The target is the partial transposase in ISC1229, from Saccharolobus solfataricus.

Target sequence (residues named without a prefix): MLWKEKDIRGKKTDFYDAEKLENMVNNAREYVNNPLKELVSLYLFMKDVQTKQENRLRRALFLVSDEEKLSEERLEKFSKGDFSDVKLYQLEYTGTVLREIQVLARTLLQTRDVVRFEQN

Starting antibody Fv (heavy chain H: and light chain L:, each numbered sequentially): VH: EVKLDETGGGLVQPGRPMKLSCVASGFTFSDYVMNWVRQSPEKGLEWVAQIKSKDYNYETYYSDSVKGRFTISRDDSKSSVYLQMNNLRAEDMGIYYCTSGDKPPYYWGQGTLVTVSA VL: DVVMTQTPLSLPVSLGDQASISCRSSQSVLYKYGISALHWYLQKPGQSPKLLIYKVSNRASGVPDRFSGSGSGTDFTLKISRVEAEDLGVYFCSQSAYDQYTFGGGTKLEIK

In silico complex, binder last:
Amino acid sequence: MLWKEKDIRGKKTDFYDAEKLENMVNNAREYVNNPLKELVSLYLFMKDVQTKQENRLRRALFLVSDEEKLSEERLEKFSKGDFSDVKLYQLEYTGTVLREIQVLARTLLQTRDVVRFEQN
Amino acid sequence: EVKLDETGGGLVQPGRPMKLSCVASGFTFSDYVMNWVRQSPEKGLEWVAQIKSKDYNYETYYSDSVKGRFTISRDDSKSSVYLQMNNLRAEDMGIYYCTSGDKPPYYWGQGTLVTVSA
Amino acid sequence: DVVMTQTPLSLPVSLGDQASISCRSSQSVLYKYGISALHWYLQKPGQSPKLLIYKVSNRASGVPDRFSGSGSGTDFTLKISRVEAEDLGVYFCSQSAYDQYTFGGGTKLEIK
Repeated sequence: MLWKEKDIRGKKTDFYDAEKLENMVNNAREYVNNPLKELVSLYLFMKDVQTKQENRLRRALFLVSDEEKLSEERLEKFSKGDFSDVKLYQLEYTGTVLREIQVLARTLLQTRDVVRFEQN
Repeated sequence: EVKLDETGGGLVQPGRPMKLSCVASGFTFSDYVMNWVRQSPEKGLEWVAQIKSKDYNYETYYSDSVKGRFTISRDDSKSSVYLQMNNLRAEDMGIYYCTSGDKPPYYWGQGTLVTVSA
Repeated sequence: DVVMTQTPLSLPVSLGDQASISCRSSQSVLYKYGISALHWYLQKPGQSPKLLIYKVSNRASGVPDRFSGSGSGTDFTLKISRVEAEDLGVYFCSQSAYDQYTFGGGTKLEIK
């Protein structure tokens, strides 16, 4: 369909180029005139990423304990390798899982200025 | 070293009450969910009751077979959990274990024998 | 209540053999975060049950790496790669995904 218009060189090519240029200008104007839509899309994407990382951290915490609650204070402790307020199981895998929790906590704190995390 | 020491088992007549006790040591008792699990030759292992920790408002849960007859309770100051068993039946006979931990029950005591005989 | 069905009921083995025990639940035992609340206990003669594997595949402290757990949905398996005399006893699966915790009927691991 549109490929036949591209194959017709001369008059239809000129018409297609003019229509295409008008569409490109209109799209560029919409893009420039709607920066709020772009910021909202980025915010929603970052919020989704934060939620997934929070759930990953809760999963890891639940593996080594019966706990799953997070807070900003708790994330700060975890990011520094401080698990003193967690009721840990004495398990073979705890050290490895705790390192994963520490990394996830650092990542979540690094994004806190952009996207607020959900308290639970 | 974690220890859970059950006491209070013995012989009881049908319809009569009995109270089991369990004293815990080697962990922060108030942080842990506590359970009673019983074992009989005919039914195997049966979870009986659970009491949550202080952080979960001491919520209690019971198996349907004991609901209304048994009451689980705890005293964190004594590191103890209790099972008040009323209107005992022959099917309640077995070894009763005190356990700590929620998902899963992790630490188990040695058990105390409850015999129900006419 | 969730019914936990174990097979076989009795598993005779020679020392050094691989052993495999199946546990099937009557409904999903998925709890939170993609984690199934499915556990394995060993009860040796004259002893109380002891936790072997928790949340499908995680070994409890002091459990040798010849023990492994796997499964998803309603079908779970405990494997022992090389059975030793200390492994003999009754194995129970258990679920803690719901308010009513339930146990399998047990699998007796014994010498041929």

All structures and changes in binding below are computed predictions, not measurements.

## Trial 1: L:Asn58 and L:Ser61

Problem: With leucine in place of L:Asn58 and lysine in place of L:Ser61, is the antibody a weaker or stronger partner?

Solution: Stronger, the prediction says. The starting design has no reliable pose, but now, in CDR-L2, L:Leu58 rests against the target's Leu63 and Tyr93, a plausible home for a hydrophobic side chain. L:Lys61 lies against Gln90, their backbones hydrogen-bonded. Both mutations carry forward.

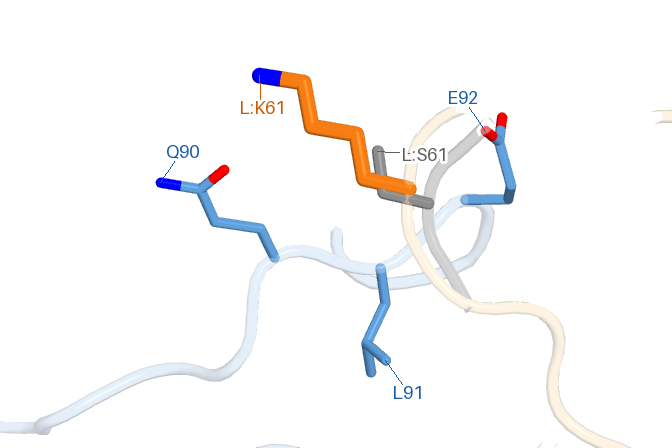
Lysine in place of L:Ser61 near Gln90, Leu91 and Glu92, with the old side chain gray, the new one orange and the target blue. The close-ups each come from a single predicted structure, whose polar contacts are dashed; the discussion ignores those that don't recur across predictions.

## Trial 2: L:Tyr33 and L:Arg59

Problem: Is binding lost with valine in place of L:Tyr33 and lysine in place of L:Arg59?

Solution: Yes, predicted binding falls sharply, and no dependable pose remains. In CDR-L1, L:Tyr33 had touched the target's Arg58, Arg59, Phe62 and Glu68, while L:Arg59 hydrogen-bonded to Tyr93. Valine may be too small to replace the ring, though either mutation could be responsible. Neither is kept.

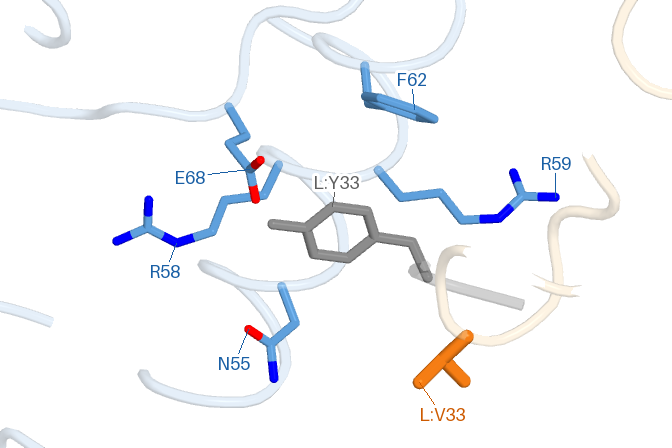
Valine in place of L:Tyr33, overlaid on the earlier pose beside Arg58, Arg59, Phe62 and Glu68.

## Trial 3: H:Gly101 and L:Tyr33

Problem: Do lysine in place of H:Gly101 and phenylalanine in place of L:Tyr33 improve on the best design so far?

Solution: Yes, modelled binding improves. Where glycine made no lasting contact, H:Lys101 reaches from CDR-H3 to touch Tyr89 and hydrogen-bond to the Lys87 backbone. L:Phe33 gives up the hydrogen bond to Glu68 but retains the ring's contacts, suggesting the hydroxyl is dispensable. Both are kept.

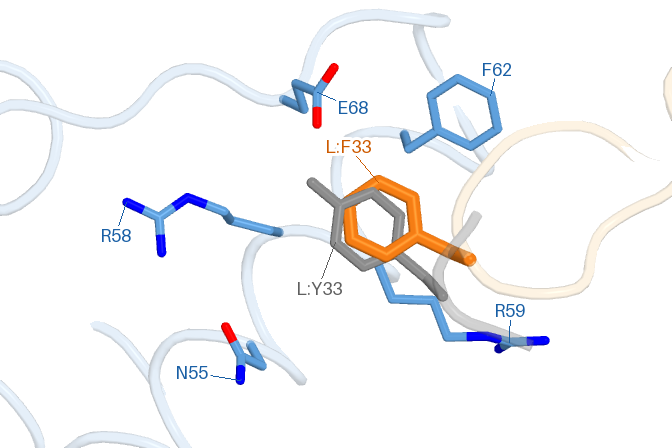
Phenylalanine in place of L:Tyr33, among Arg58, Arg59, Phe62 and Glu68.

## Trial 4: H:Asp102 and H:Tyr106

Problem: Is weaker binding predicted with tyrosine in place of H:Asp102 and valine in place of H:Tyr106?

Solution: No, comparable binding is expected. Aspartate only grazed Tyr89, whereas H:Tyr102 lies against it and hydrogen-bonds to the Lys87 backbone. However, H:Lys101 loses its own bond there, and H:Val106 lacks tyrosine's bond to the Gln90 backbone. Gains and losses may cancel, and the pair is set aside.

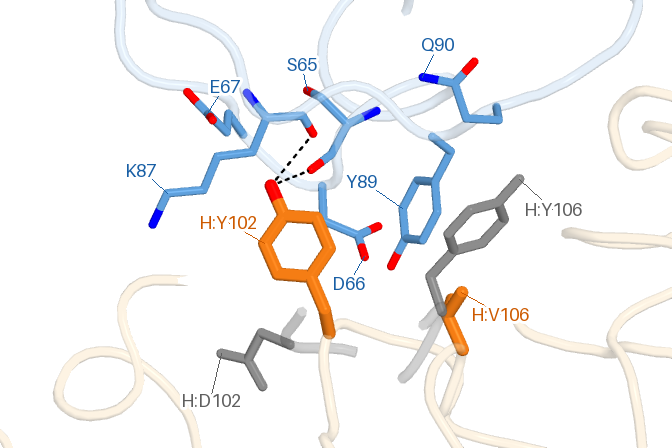
Tyrosine in place of H:Asp102 and valine in place of H:Tyr106, near Lys87, Tyr89 and Gln90.

## Trial 5: H:Tyr32 and L:Lys55

Problem: What is the verdict on glutamine in place of H:Tyr32 and tryptophan in place of L:Lys55?

Solution: Highly detrimental in the prediction, which finds no convincing pose. H:Tyr32 had leaned on Lys87, while L:Lys55 formed a salt bridge with Asp66 and a hydrogen bond to the Phe62 backbone. Bulky, neutral tryptophan cannot supply that charge pairing, which may contribute. Both are dropped.

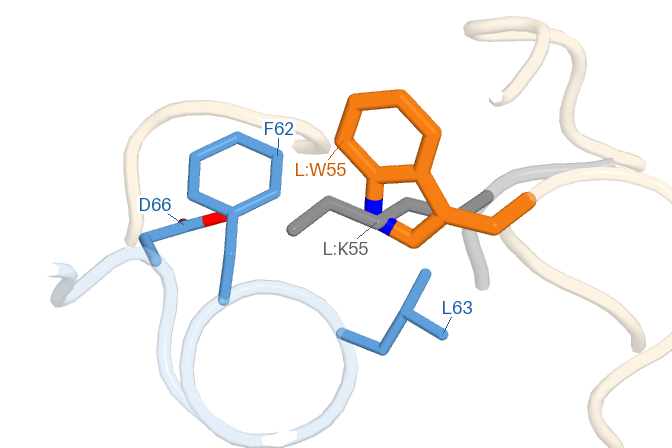
Tryptophan in place of L:Lys55, beside Phe62, Leu63 and Asp66.

## Trial 6: H:Lys101 and H:Lys103

Problem: Do glycine in place of H:Lys101 and tyrosine in place of H:Lys103 make a weaker or stronger partner?

Solution: Much weaker, by prediction. H:Tyr103 adds contacts with Phe62 and Asp66, but glycine surrenders lysine's hold on Lys87 and Tyr89, and H:Tyr106 loses its bond to Gln90. The missing lysine, the larger ring or both may unsettle CDR-H3. Neither mutation stays.

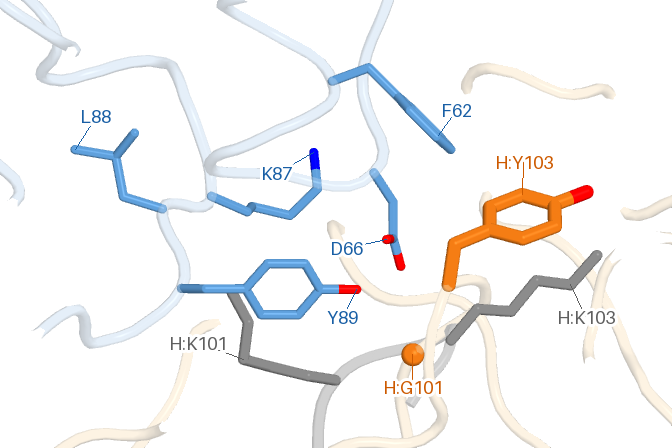
Glycine in place of H:Lys101 and tyrosine in place of H:Lys103, near Phe62, Asp66, Lys87 and Tyr89.

## Trial 7: L:Ile35 and L:Lys55

Problem: Does binding suffer with lysine in place of L:Ile35 and tyrosine in place of L:Lys55?

Solution: Yes, computed binding drops steeply and the pose becomes uncertain. L:Ile35 had nestled against the target's Arg59, Phe62 and Leu63. Lysine probably suits this greasy patch beside an arginine poorly, and tyrosine cannot form the salt bridge from L:Lys55 to Asp66. The pair is discarded.

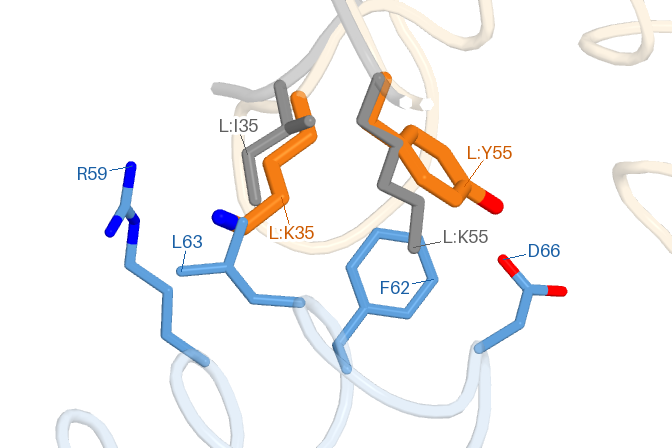
Lysine in place of L:Ile35 and tyrosine in place of L:Lys55, overlaid on the earlier pose near Arg59, Phe62, Leu63 and Asp66.

## Trial 8: H:Tyr106 and L:Ile35

Problem: Compared with the best design so far, does binding improve with serine in place of both H:Tyr106 and L:Ile35?

Solution: No, it is predicted to decline greatly, leaving no trustworthy pose. Small, polar serines probably cannot cover Tyr89 as the tyrosine did, or Phe62 and Leu63 as the isoleucine did. Neither is retained.

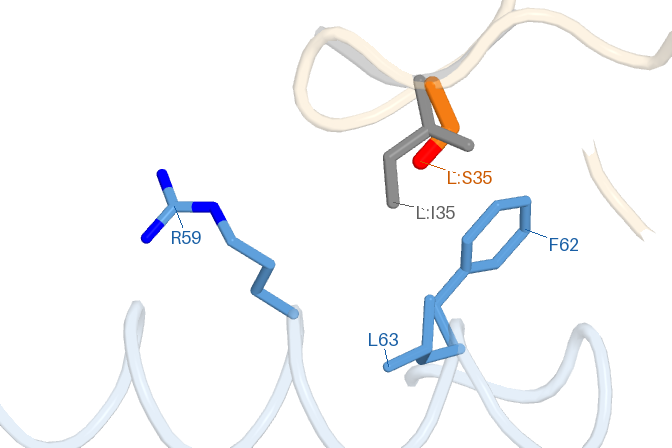
Serine in place of L:Ile35, beside Arg59, Phe62 and Leu63.

## Trial 9: H:Lys103 and L:Tyr54

Problem: Is binding expected to weaken with histidine in place of H:Lys103 and glycine in place of L:Tyr54?

Solution: No, far better binding is expected. H:His103 keeps the backbone hydrogen bond to Tyr89, adds one to Asp66, and settles against Phe62 and Asp66. In the framework, glycine gives up the contacts of L:Tyr54 with Tyr89 and Leu91. Removing that ring might let CDR-H3 sit better, as H:Lys101 gains a bond to the Ser65 backbone. The two effects cannot be separated here, and both mutations carry forward.

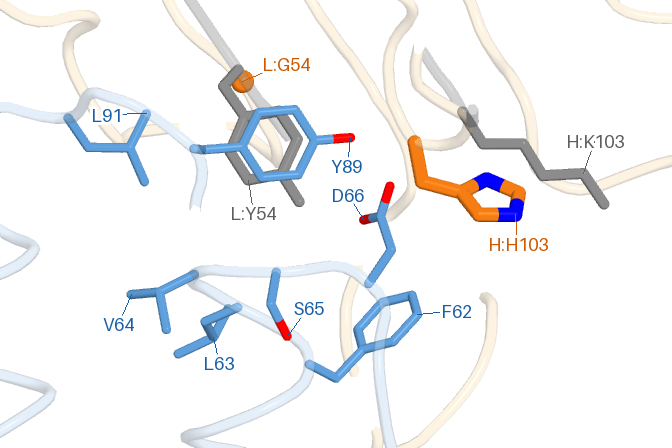
Histidine in place of H:Lys103 and glycine in place of L:Tyr54, near Phe62, Asp66, Tyr89 and Leu91.

## Trial 10: L:Ile35 and L:Leu58

Problem: What is the verdict on glutamine in place of L:Ile35 and serine in place of L:Leu58?

Solution: Detrimental to predicted binding. L:Gln35 gains a hydrogen bond to the target's Arg59 backbone but leaves Phe62. L:Ser58 only brushes Leu63 and Leu91, where leucine covered both and Tyr93. One polar bond seems poor compensation for the lost hydrophobic contact. Both are dropped.

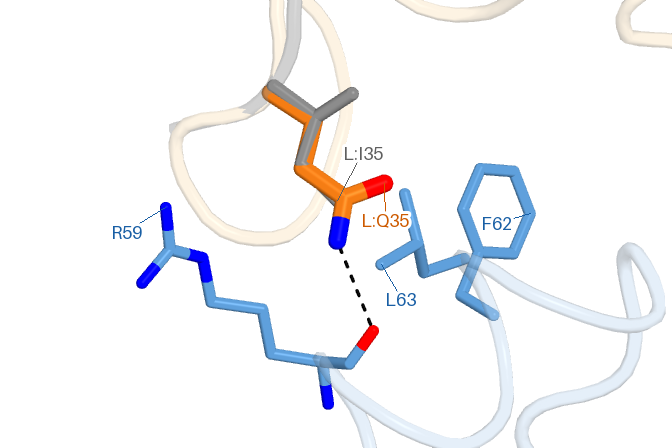
Glutamine in place of L:Ile35, beside Arg59, Phe62 and Leu63.

## Trial 11: H:Lys101 and H:Pro104

Problem: Is a variant with asparagine in place of H:Lys101 and lysine in place of H:Pro104 a weaker or stronger partner?

Solution: Far weaker, as modelled. The shorter asparagine loses the bonds to the Ser65 and Lys87 backbones. H:Lys104 still touches Tyr89, but the backbone hydrogen bonds from this position and H:His103 disappear. Proline's rigidity may have held the loop in shape. Neither mutation is kept.

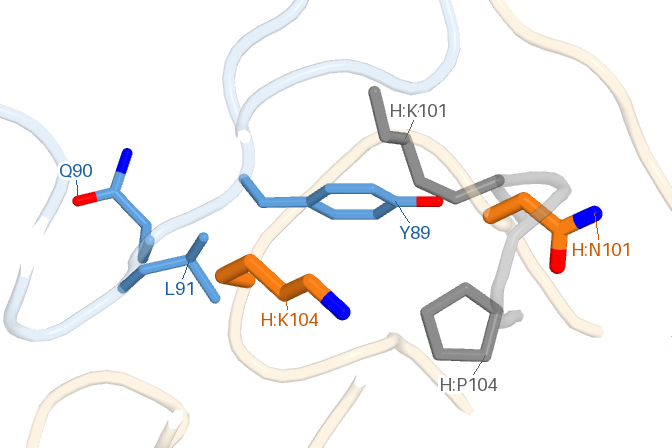
Asparagine in place of H:Lys101 and lysine in place of H:Pro104 near Tyr89, Gln90 and Leu91, with the old binder overlaid on the new pose.

## Trial 12: H:Asp31 and L:Ile35

Problem: Is binding lost with asparagine in place of H:Asp31 and valine in place of L:Ile35?

Solution: No, it is predicted to be preserved. In CDR-H1, H:Asn31 meets Lys87 as aspartate did, so the charge appears unnecessary. Valine, branched and hydrophobic like isoleucine, still touches Arg59, Phe62 and Leu63. The best design so far is unchanged.

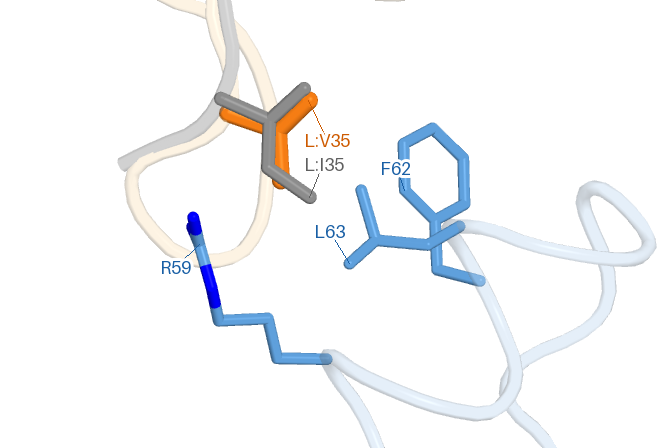
Valine in place of L:Ile35, beside Arg59, Phe62 and Leu63.

## Trial 13: H:His103 and L:Phe33

Problem: Do lysine in place of H:His103 and tyrosine in place of L:Phe33 improve on the best design so far?

Solution: No, computed binding is on a par. Lysine loses histidine's packing but keeps both backbone bonds, and tyrosine regains its bond to Glu68. This hints that L:Gly54 matters to the gain in trial 9, although it is never tested alone. Neither reversion is adopted.

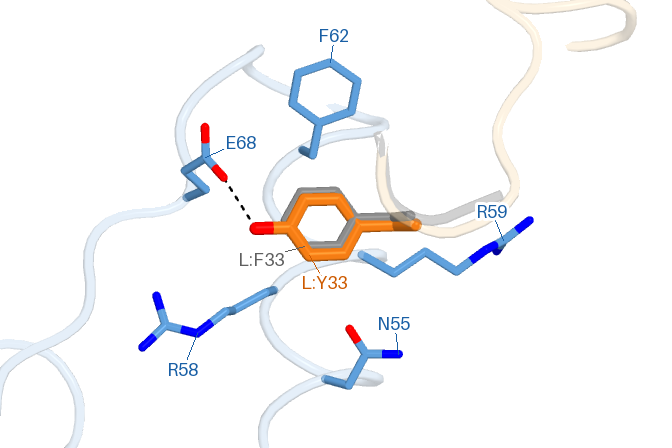
Tyrosine in place of L:Phe33, among Arg58, Arg59, Phe62 and Glu68.

## Trial 14: H:Tyr32 and H:His103

Problem: Would predicted binding weaken with phenylalanine in place of both H:Tyr32 and H:His103?

Solution: Yes, much weaker binding is predicted. Both rings lose their polar groups, yet H:Phe32 still meets Lys87, and H:Phe103 retains histidine's contacts with Phe62, Asp66 and Tyr89. The contacts do not explain this drop. The pair is rejected.

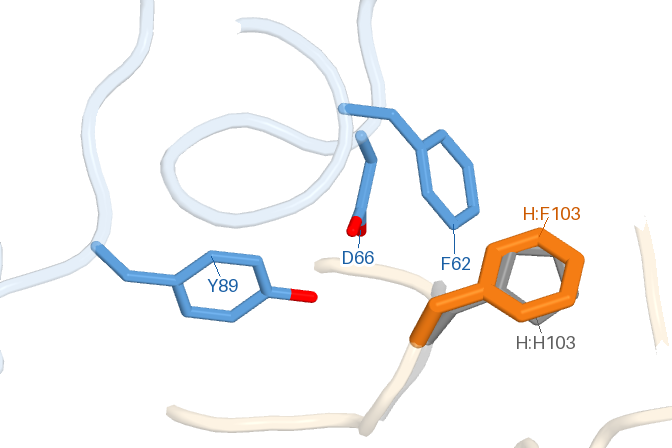
Phenylalanine in place of H:His103, near Phe62, Asp66 and Tyr89.

## Trial 15: H:Lys101 and L:Leu58

Problem: What is the verdict on arginine in place of H:Lys101 and phenylalanine in place of L:Leu58?

Solution: Neutral for predicted binding. Arginine, also long and positive, keeps lysine's hydrogen bonds and adds one to the Leu88 backbone. L:Phe58 holds Leu63 and Tyr93 but loses Leu91. Similar chemistry seems to serve about equally well, and neither mutation is taken up.

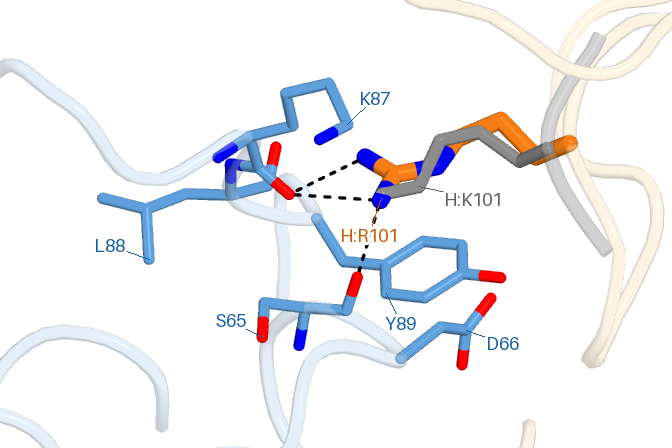
Arginine in place of H:Lys101, near Ser65, Lys87, Leu88 and Tyr89.

## Trial 16: H:His103 and L:Lys61

Problem: With tyrosine in place of H:His103 and glutamate in place of L:Lys61, is the antibody a weaker or stronger partner?

Solution: Much weaker, the prediction suggests. H:Tyr103 loses Phe62 and both backbone bonds, while H:Lys101 trades Ser65 and Lys87 for Leu88, as though the larger ring displaces the loop. L:Glu61 keeps its backbone bond with Gln90 but leaves Leu91, and its reversed charge may also matter. Both are dropped.

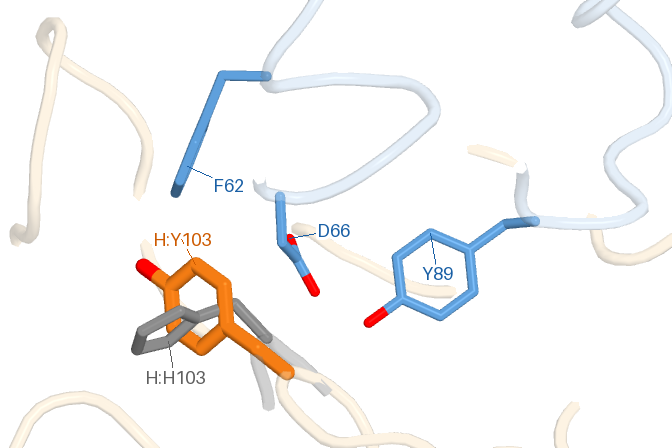
Tyrosine in place of H:His103, near Phe62, Asp66 and Tyr89.

## What this target wants

The best design overall comes from trial 9, with a confidently modelled interface and far better predicted binding than the start. It carries H:Lys101, H:His103, L:Phe33, L:Gly54, L:Leu58 and L:Lys61.

Final sequence: VH: EVKLDETGGGLVQPGRPMKLSCVASGFTFSDYVMNWVRQSPEKGLEWVAQIKSKDYNYETYYSDSVKGRFTISRDDSKSSVYLQMNNLRAEDMGIYYCTSKDHPPYYWGQGTLVTVSA VL: DVVMTQTPLSLPVSLGDQASISCRSSQSVLYKFGISALHWYLQKPGQSPKLLIGKVSLRAKGVPDRFSGSGSGTDFTLKISRVEAEDLGVYFCSQSAYDQYTFGGGTKLEIK

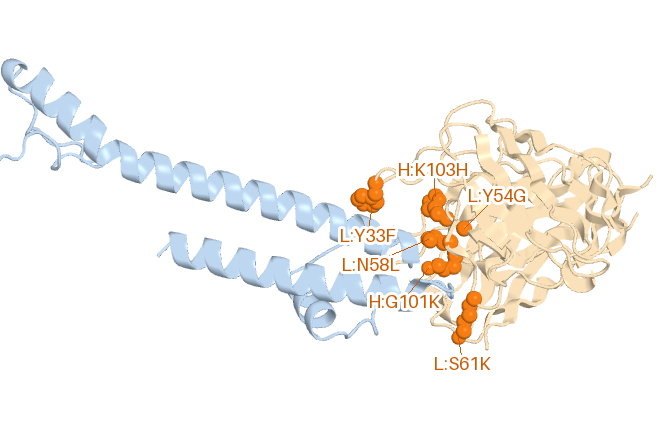
The final complex, with the target pale blue, the binder pale orange and side chains that differ from the start as orange spheres.

Because the mutations come in pairs, preferences at single positions are inferences. Along the target helix bearing Arg59, Phe62 and Leu63, the predictions favor phenylalanine or tyrosine at L:33, isoleucine or valine at L:35, and leucine or phenylalanine at L:58, with L:Lys55 nearby to pair with Asp66.

At the target loops around Ser65 and Tyr89, they favor a long, positive side chain at H:101 and histidine or lysine at H:103. H:Pro104 and L:Lys61 supply backbone hydrogen bonds, H:Tyr106 covers Tyr89, and glycine at L:54 may make room.

The predictions argue against shrinking L:33, putting polar side chains at L:35 or L:58, replacing L:Lys55 with an aromatic residue, shortening H:101 or giving up H:Pro104. Every variant that replaces H:Tyr32 or puts phenylalanine or tyrosine at H:103 also fares much worse, even when its modelled contacts look intact.